Nanobody variants against a DUF1330 domain-containing protein

The target is a DUF1330 domain-containing protein from Pseudomonadota: MTAFFVATSQVKDPEKFAQYGQQAAATLGEYGGELVIKGKFSGNLSGANEHDAVGVIKFPSMSNLQSWYDSPNYQALLPLREQAVFMNISTYAVPE

The starting nanobody, numbered sequentially along its chain, is: QLQLVESGGGLVQAGGSLRLSCTASGFPHVMGWFRQGPGKEREFVASISRQGGRTYYADSVKGRFTISRDNAKNTLYLQMNSLKSEDTAVYYCAAEDLVNSFYNEDSQVLDYWGKGTRVTVSS

The predicted pose of the binder on its target:
Amino acid sequence: MTAFFVATSQVKDPEKFAQYGQQAAATLGEYGGELVIKGKFSGNLSGANEHDAVGVIKFPSMSNLQSWYDSPNYQALLPLREQAVFMNISTYAVPE
Amino acid sequence: QLQLVESGGGLVQAGGSLRLSCTASGFPHVMGWFRQGPGKEREFVASISRQGGRTYYADSVKGRFTISRDNAKNTLYLQMNSLKSEDTAVYYCAAEDLVNSFYNEDSQVLDYWGKGTRVTVSS
């Protein structure tokens, strides 16, 4: 069952956000993580949204996604992430 | 190509105020101020979202500095109050391309920087 996360970002320190993004990207491949799409906020058609950017990463399974998030290499980035960005990460499964 | 030009630096006495400006040739989403003091690494000062609704500050300047932007003029501002000698630095305007930074192994630093404006705070 394919899984993905949707990350929405409100940037704090843009230089540290670039560093986080680079280092986080390097942790994806071991777990089959692949970028699907990313974008920057353009406006609301309905409702309210305050994030600056959005990105979607898919994985072969929810187990792979969870193993990535819990991995030592990714978890080591959390102090940098907290300095760089307020990030909401939500996970979704694609029904079979 | 985005160009950023800072102005408003100068010599000011401790306890004084100064307002920096940065004019952008485009309309970037997130803009910020960074500074580099003598013998120090460059550090983050403040950032602001495109519509001005979200601002973030380094702890060392919180409560003393205010970031703002005027999108009609493509201009970023930094109002610096209650200046201290440790605020002496070259101040840089910078802009972030958030799409390039999201989970991109080739992203290392911000691509868009001004030349800087010098602020000297005397005792």
């Amino acid at each position: 069952m394919t899984a993905f996360f949707v990350a929405t970002s409100q940037v704090k320190d843009p230089e540290k956000f670039a560093q986080y993004g680079q280092q986080a990207a390097a942790t994806l491949g071991e777990y089959g993580g692949e970028l699907v799409i990313k974008g920057k906020f353009s406006g609301n058609l309905s409702g309210a949204n305050e994030h600056d950017a959005v990105g979607v990463i898919k994985f072969p399974s929810m187990s792979n996604l969870q193993s990535w998030y819990d991995s030592p290499n990714y978890q080591a980035l959390l102090p940098l992430r907290e300095q760089a960005v307020f990030m909401n990460i939500s996970t979704y499964a694609v029904p079979e | 190509q985005l160009q950023l030009v800072e102005s408003g630096g100068g010599l000011v006495q401790a306890g004084g105020s100064l307002r920096l400006s940065c004019t952008a040739s485009g309309f970037p989403h997130v803009m910020g101020w960074f500074r580099q003091g003598p013998g120090k690494e460059r550090e983050f000062v403040a950032s602001i979202s495109r519509q001005g609704g979200r601002t973030y500050y380094a702890d060392s300047v919180k409560g003393r500095f205010t970031i703002s932007r005027d999108n009609a003029k493509n201009t970023l501002y930094l109002q610096m109050n209650s200046l201290k000698s440790e605020d002496t630095a070259v101040y840089y305007c910078a802009a972030e391309d958030l799409v390039n930074s999201f989970y991109n192994e080739d992203s290392q630093v911000l691509d868009y920087w001004g030349k800087g404006t010098r602020v000297t705070v005397s005792s």

All structures and binding effects described here are predicted by computation, and none is measured in a laboratory.

Problem 1. The starting nanobody is the first template, meaning the best design so far. Would you expect its mutations R54K and F102L together to destabilise the complex?

Solution. No, predicted stability stays about the same, and the template is kept. In CDR2, binder position 54 trades a hydrogen bond to target Q10 for a salt bridge with E50. In CDR3, L102 retains contact with target K38 and reaches F17, but loses A7, L35, G55 and I57. Gains and losses may offset each other.

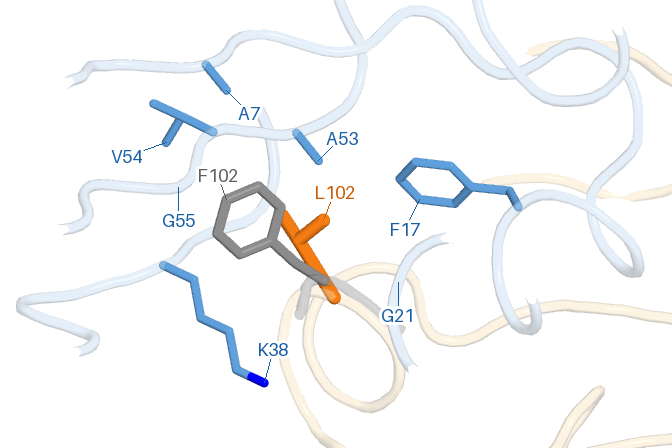
F102L is shown with the old side chain in gray, the new one in orange and target residues, including A7, F17 and K38, in blue. Here and below, any dashes link polar atoms that lie close in one sampled model; a bond that most other predictions lack is treated as absent in the text.

Problem 2. Would a candidate with E96R and S107T hurt the binder's predicted grip?

Solution. Yes, binding is predicted to weaken, so the template stays. In the template's CDR3, E96 rests against target P14, while S107 only grazes target A18 and Q22. The candidate cannot be placed reliably on the target, and neither mutation can be singled out.

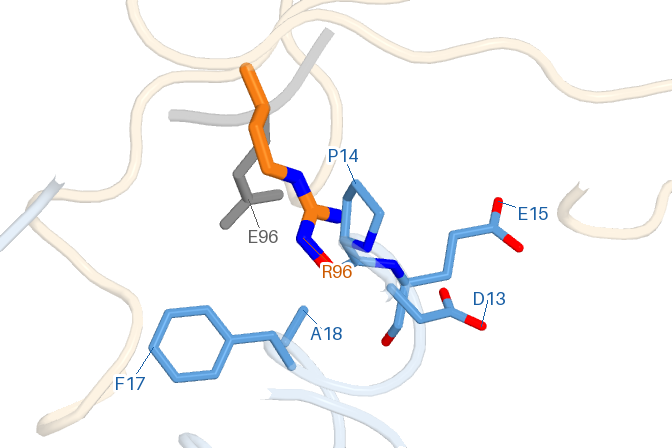
E96R is shown near target P14, E15 and F17.

Problem 3. Rate S47D: does it help or hurt, or is it neutral?

Solution. It hurts predicted binding greatly and is dropped. Binder S47, at the edge of CDR2, hydrogen-bonds to the backbone of target K12. No dependable binding geometry emerges with aspartate, whose charge and extra size may be poorly tolerated so close to that backbone.

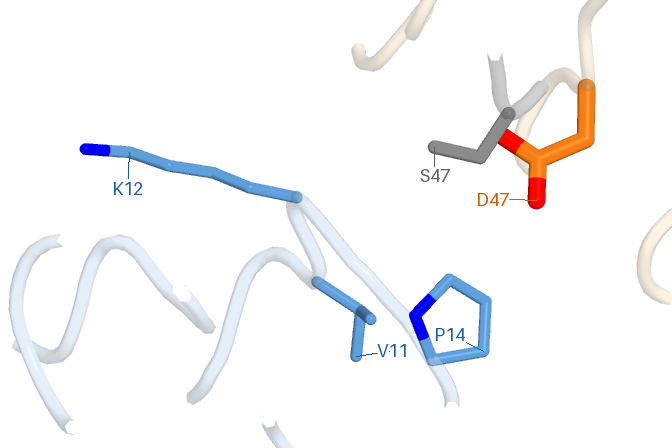
S47D is shown with target V11, K12 and P14.

Problem 4. Does L110Y leave predicted binding better or worse than the template's?

Solution. Worse, in the prediction, so leucine stays. Binder L110, late in CDR3, lies against target P14 and E15. The candidate's placement is uncertain, but a larger, rigid ring may not fit where leucine does.

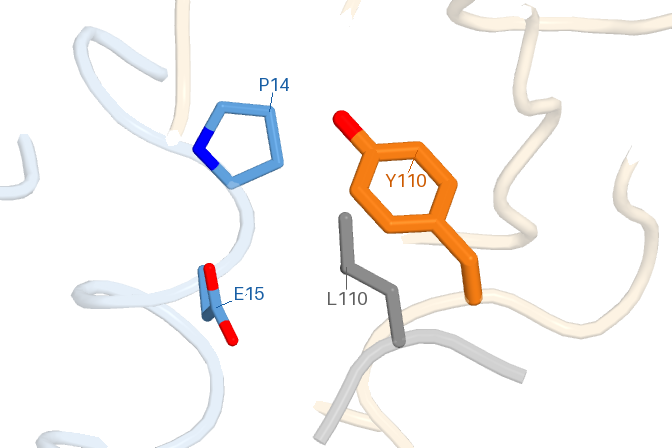
L110Y is shown beside target P14 and E15.

Problem 5. Is the candidate with E105D and L110F predicted to be the better binder?

Solution. No, it is predicted worse and set aside. In the template, E105 touches target A25 and A26 and hydrogen-bonds through its backbone to target Q22. The candidate has no trustworthy structure to compare. A ring at binder position 110 may again be the trouble, though the shorter acid could contribute.

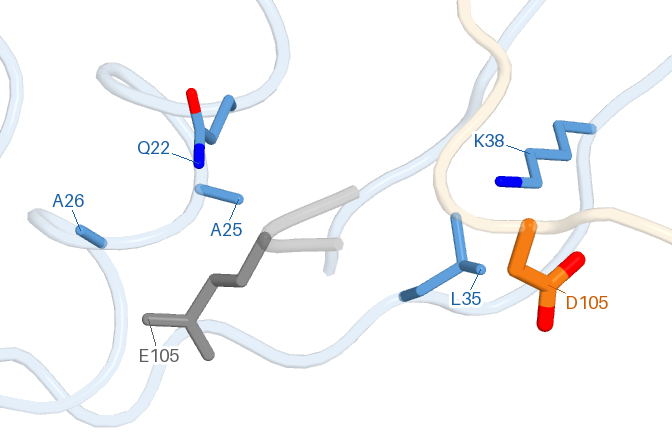
E105D is laid onto the template's pose, near target Q22, A25 and A26.

Problem 6. What verdict would you give R54G with Y103F?

Solution. Favourable; predicted binding goes up, and this candidate becomes the template. Glycine at binder position 54 gives up nearly all contact with target Q10. Binder F103 loses tyrosine's hydrogen bond to target Y20, but still nestles among F5, Y20, A24, A25, L28 and W68 and adds I57. This largely hydrophobic pocket may prefer a ring without a hydroxyl, although the credit cannot be divided between the mutations.

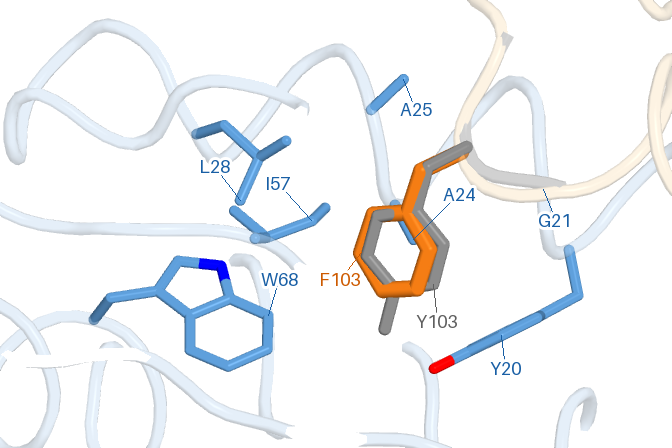
Y103F is shown among target Y20, L28, I57 and W68.

Problem 7. Would you expect F103Y with L110Y to destabilise the complex?

Solution. Yes, the complex is predicted to be strongly destabilised, and the template stands. One mutation returns a hydroxyl to the pocket-filling ring, and the other enlarges the side chain beside target P14 and E15. No reliable arrangement emerges, and this pair cannot show what each mutation costs.

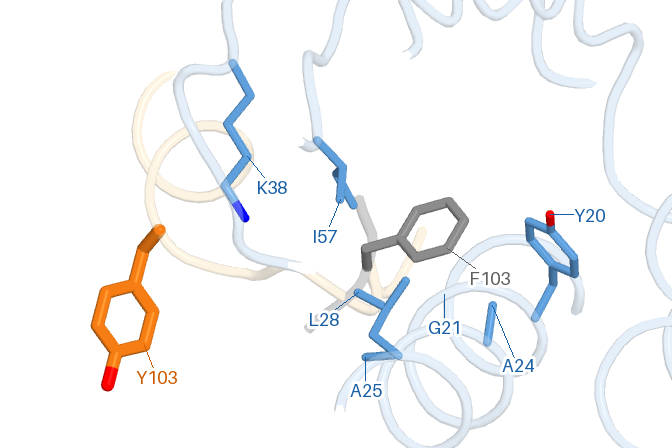
F103Y is laid onto the template's pose, among target Y20, A24, L28 and I57.

Problem 8. Would V30F hurt the binder's predicted grip?

Solution. Yes, it is expected to weaken binding, so valine stays. Binder V30, in CDR1, touches target V11, P14 and D52, whereas phenylalanine keeps only V11 and P14. Binder L98 also loses target A53, and binder L110 loses target E15. Despite a new hydrogen bond elsewhere, the ring seems to disturb nearby packing.

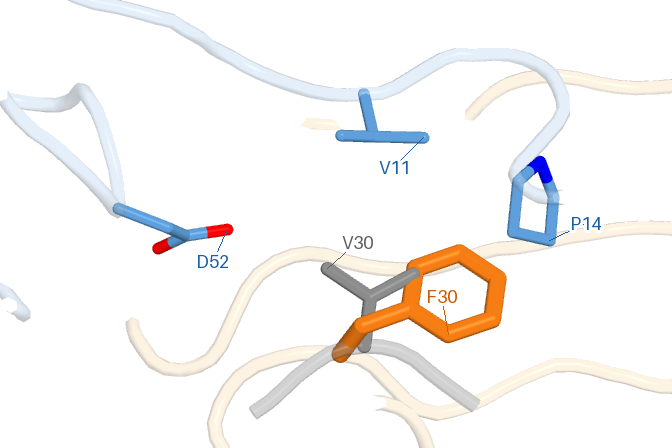
V30F is shown with target V11, P14 and D52.

Problem 9. Rate Y56W: does it help or hurt, or is it neutral?

Solution. It is about neutral for predicted binding, and the template is unchanged. Binder Y56, flanking CDR2, lies against target V11 and K12, while tryptophan touches only K12. The position appears to accept either aromatic side chain without profiting from the larger one.

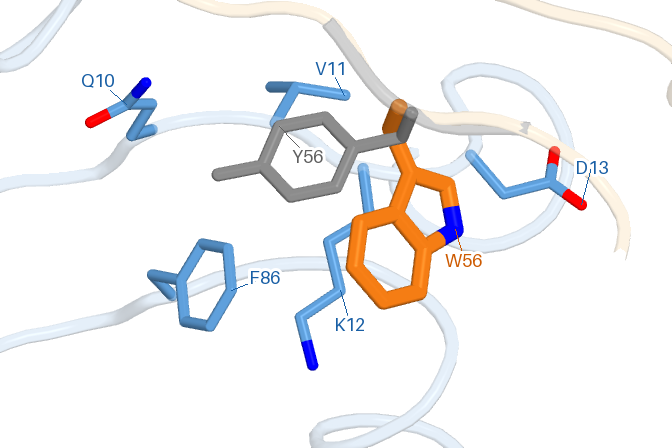
Y56W is shown near target V11, K12 and F86.

Problem 10. With G54 and F103 in the template, does L110Y alone leave predicted binding better or worse?

Solution. Binding is predicted to be far worse, and L110 is retained. Leucine's packing against target P14 and E15 gives way to a complex that cannot be modelled with confidence. This mutation could therefore account for the seventh candidate's result without any effect from F103Y.

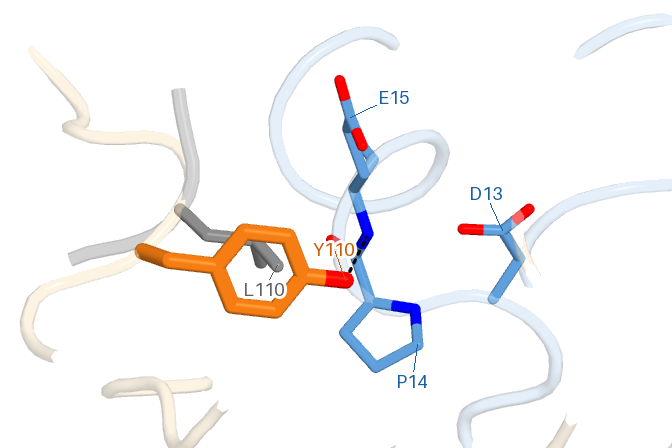
L110Y is shown beside target D13, P14 and E15.

Problem 11. Is the candidate with S47F and L98Y predicted to be the better binder?

Solution. No, it is predicted far worse and discarded. Phenylalanine lacks the hydroxyl that binder S47 offers the backbone of target K12. Tyrosine enlarges a CDR3 side chain that sits among target V11, F17, D52 and A53. Crowding at either site is plausible, but there is no reliable structure to confirm it.

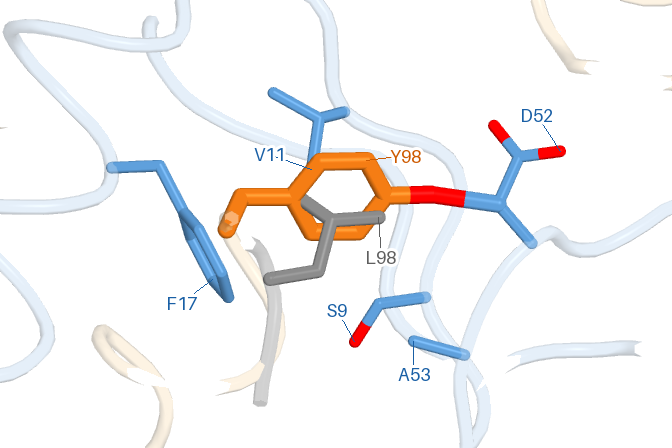
L98Y is shown among target V11, F17, D52 and A53.

Problem 12. What verdict would you give P28D?

Solution. Very favourable; predicted binding rises sharply, making this the new template. Binder P28, in CDR1, has no consistent target contact, whereas aspartate forms a salt bridge and a backbone hydrogen bond with target K40. Binder H29 and D97 let go of that lysine, while binder R50 comes against it and hydrogen-bonds to the backbone of target F41. The new charge pair probably drives the gain, perhaps helped by a loop freed from proline.

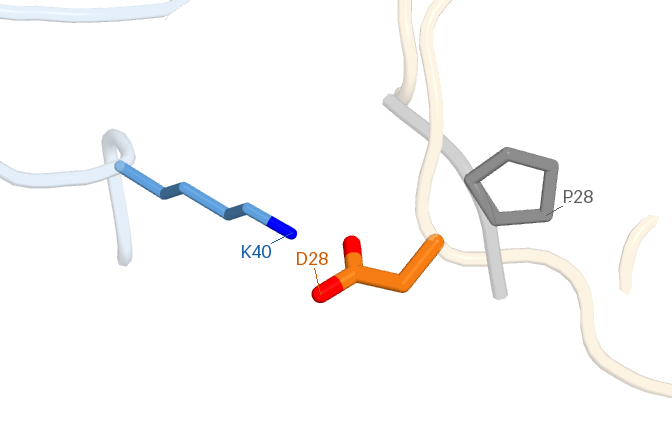
P28D is shown with target K40.

Problem 13. Would you expect L98D to destabilise the complex?

Solution. No, the complex is predicted to be stabilised, and D98 joins the template. Aspartate keeps target V11 and F17, loses A53 and sits near the like charge of D52, so its own contacts do not explain the gain. Adjustments elsewhere may: binder N100 gains a backbone hydrogen bond to target K38, and binder V109 meets target A18. However, the hydrogen bonds gained with P28D are lost.

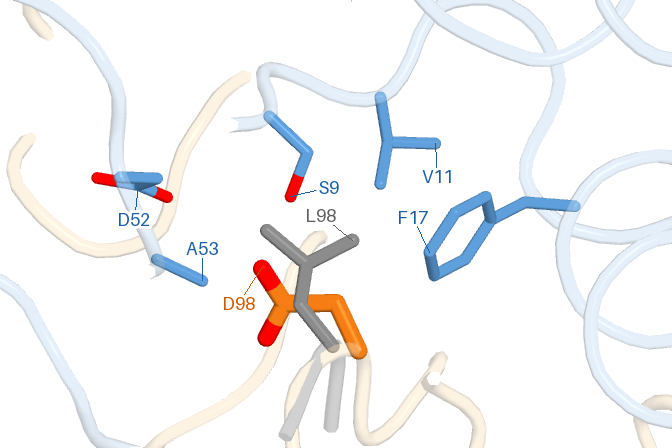
L98D is shown among target V11, F17, D52 and A53.

Problem 14. Would S47I with F103I hurt the binder's predicted grip?

Solution. Yes, binding is predicted to weaken greatly, so neither is kept. Binder I47 touches target V11, K12 and P14 but lacks serine's hydrogen bond. Binder I103 no longer reaches the target's aromatic F5, Y20 and W68. The binder also shifts, losing its salt bridge to target K40. Either mutation could be responsible.

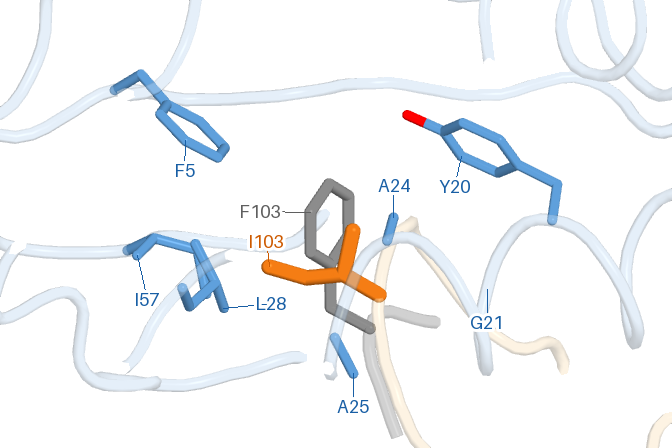
F103I is shown among target F5, Y20, L28 and I57.

Problem 15. Rate F103Q: does it help or hurt, or is it neutral?

Solution. It hurts predicted binding severely, and F103 stays. Glutamine loses all of the ring's pocket contacts and touches only target L35 as the binder changes position. A flexible, polar amide is probably a poor substitute for a ring in such hydrophobic surroundings.

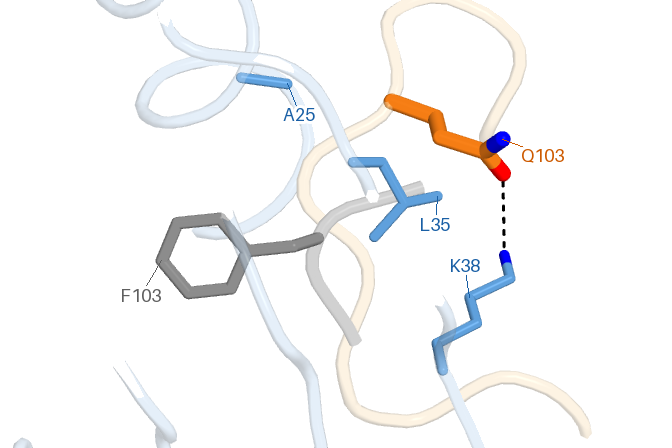
F103Q is shown near target A25, L35 and K38, with the template laid onto the candidate's pose.

Problem 16. Does V99F leave predicted binding better or worse than the template's?

Solution. Worse, by prediction, so valine remains. Both versions of this CDR3 residue lie along target K38, G39 and K40 and make a backbone hydrogen bond to K38. Binder F102, however, loses target I57. The added bulk may nudge the loop, though the contacts explain little.

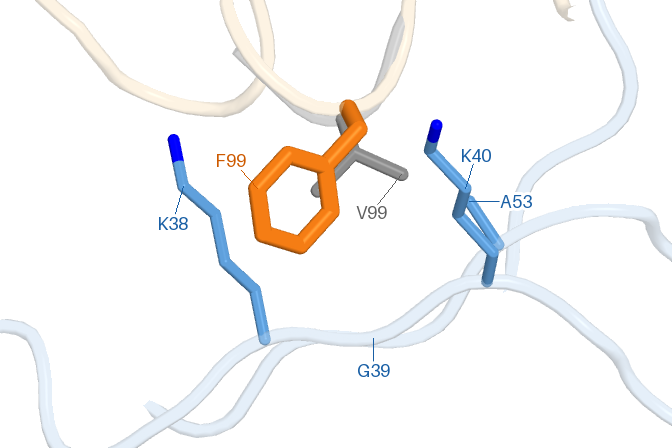
V99F is shown along target K38, G39 and K40.

Problem 17. Is the N104D candidate predicted to be the better binder?

Solution. No, it is predicted far worse, and the template holds. In CDR3, aspartate preserves asparagine's backbone-to-backbone hydrogen bond with target G21 and even adds a salt bridge to K38. Binder E105 gains target A25, while binder F102 loses target I57. These changes do not explain so large a drop, though partly burying a charge might cost more than the salt bridge returns.

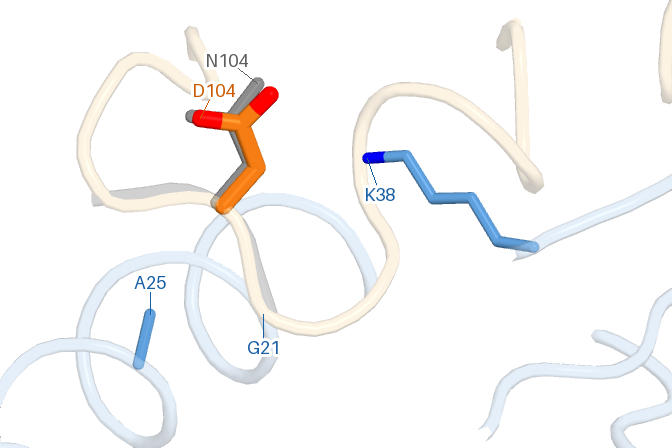
N104D is shown with target G21, A25 and K38.

Problem 18. What verdict would you give S47W?

Solution. Very unfavourable; predicted binding falls steeply, and serine stays. Tryptophan presses against target V11, K12 and P14 but forfeits the hydrogen bond to the K12 backbone. Binder V30, F44 and E96 lose their contacts with that same stretch, suggesting that the large ring displaces its neighbours.

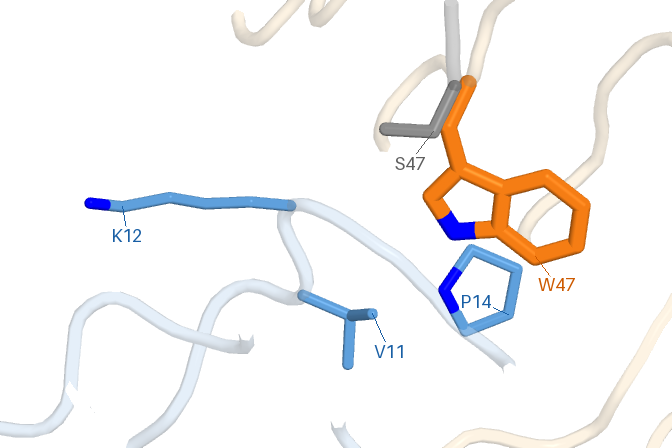
S47W is shown with target V11, K12 and P14.

The best design overall carries P28D, R54G, L98D and Y103F. Its interface is modelled with confidence, and it is predicted to bind far better than the start. Its sequence is: QLQLVESGGGLVQAGGSLRLSCTASGFDHVMGWFRQGPGKEREFVASISRQGGGTYYADSVKGRFTISRDNAKNTLYLQMNSLKSEDTAVYYCAAEDDVNSFFNEDSQVLDYWGKGTRVTVSS

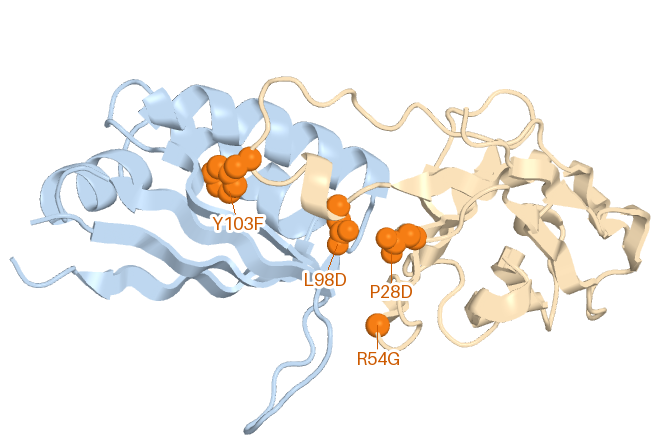
The whole final complex is shown with the target in pale blue, the binder in pale orange and the side chains that differ from the start as orange spheres.

Against this target, the predictions favour a CDR3 with neighbouring hydrophobic rings. Binder F103 fills the pocket lined by target F5, Y20, A24, A25, L28, I57 and W68, where glutamine fares far worse. Binder F102 covers target A7, L35, I57 and M87, although leucine is tolerated there alongside R54K. Backbone hydrogen bonds tie the loop to target K38 and G21.

Along target V11 to E15, the predictions favour keeping the small, hydrogen-bonding S47 and the aliphatic V30 and L110 of the binder. Binder F34, F44 and an aromatic residue at 56 add packing, and binder R42 pairs with target E15. Aspartate is favoured at binder position 28, opposite target K40, and for less obvious reasons at 98. Binder position 54 can do without a side chain, at least alongside F103.

The predictions argue against rings at binder positions 30, 99 and 110, bulk or negative charge at 47, and aspartate at 104, even when such a mutation adds a contact or a salt bridge.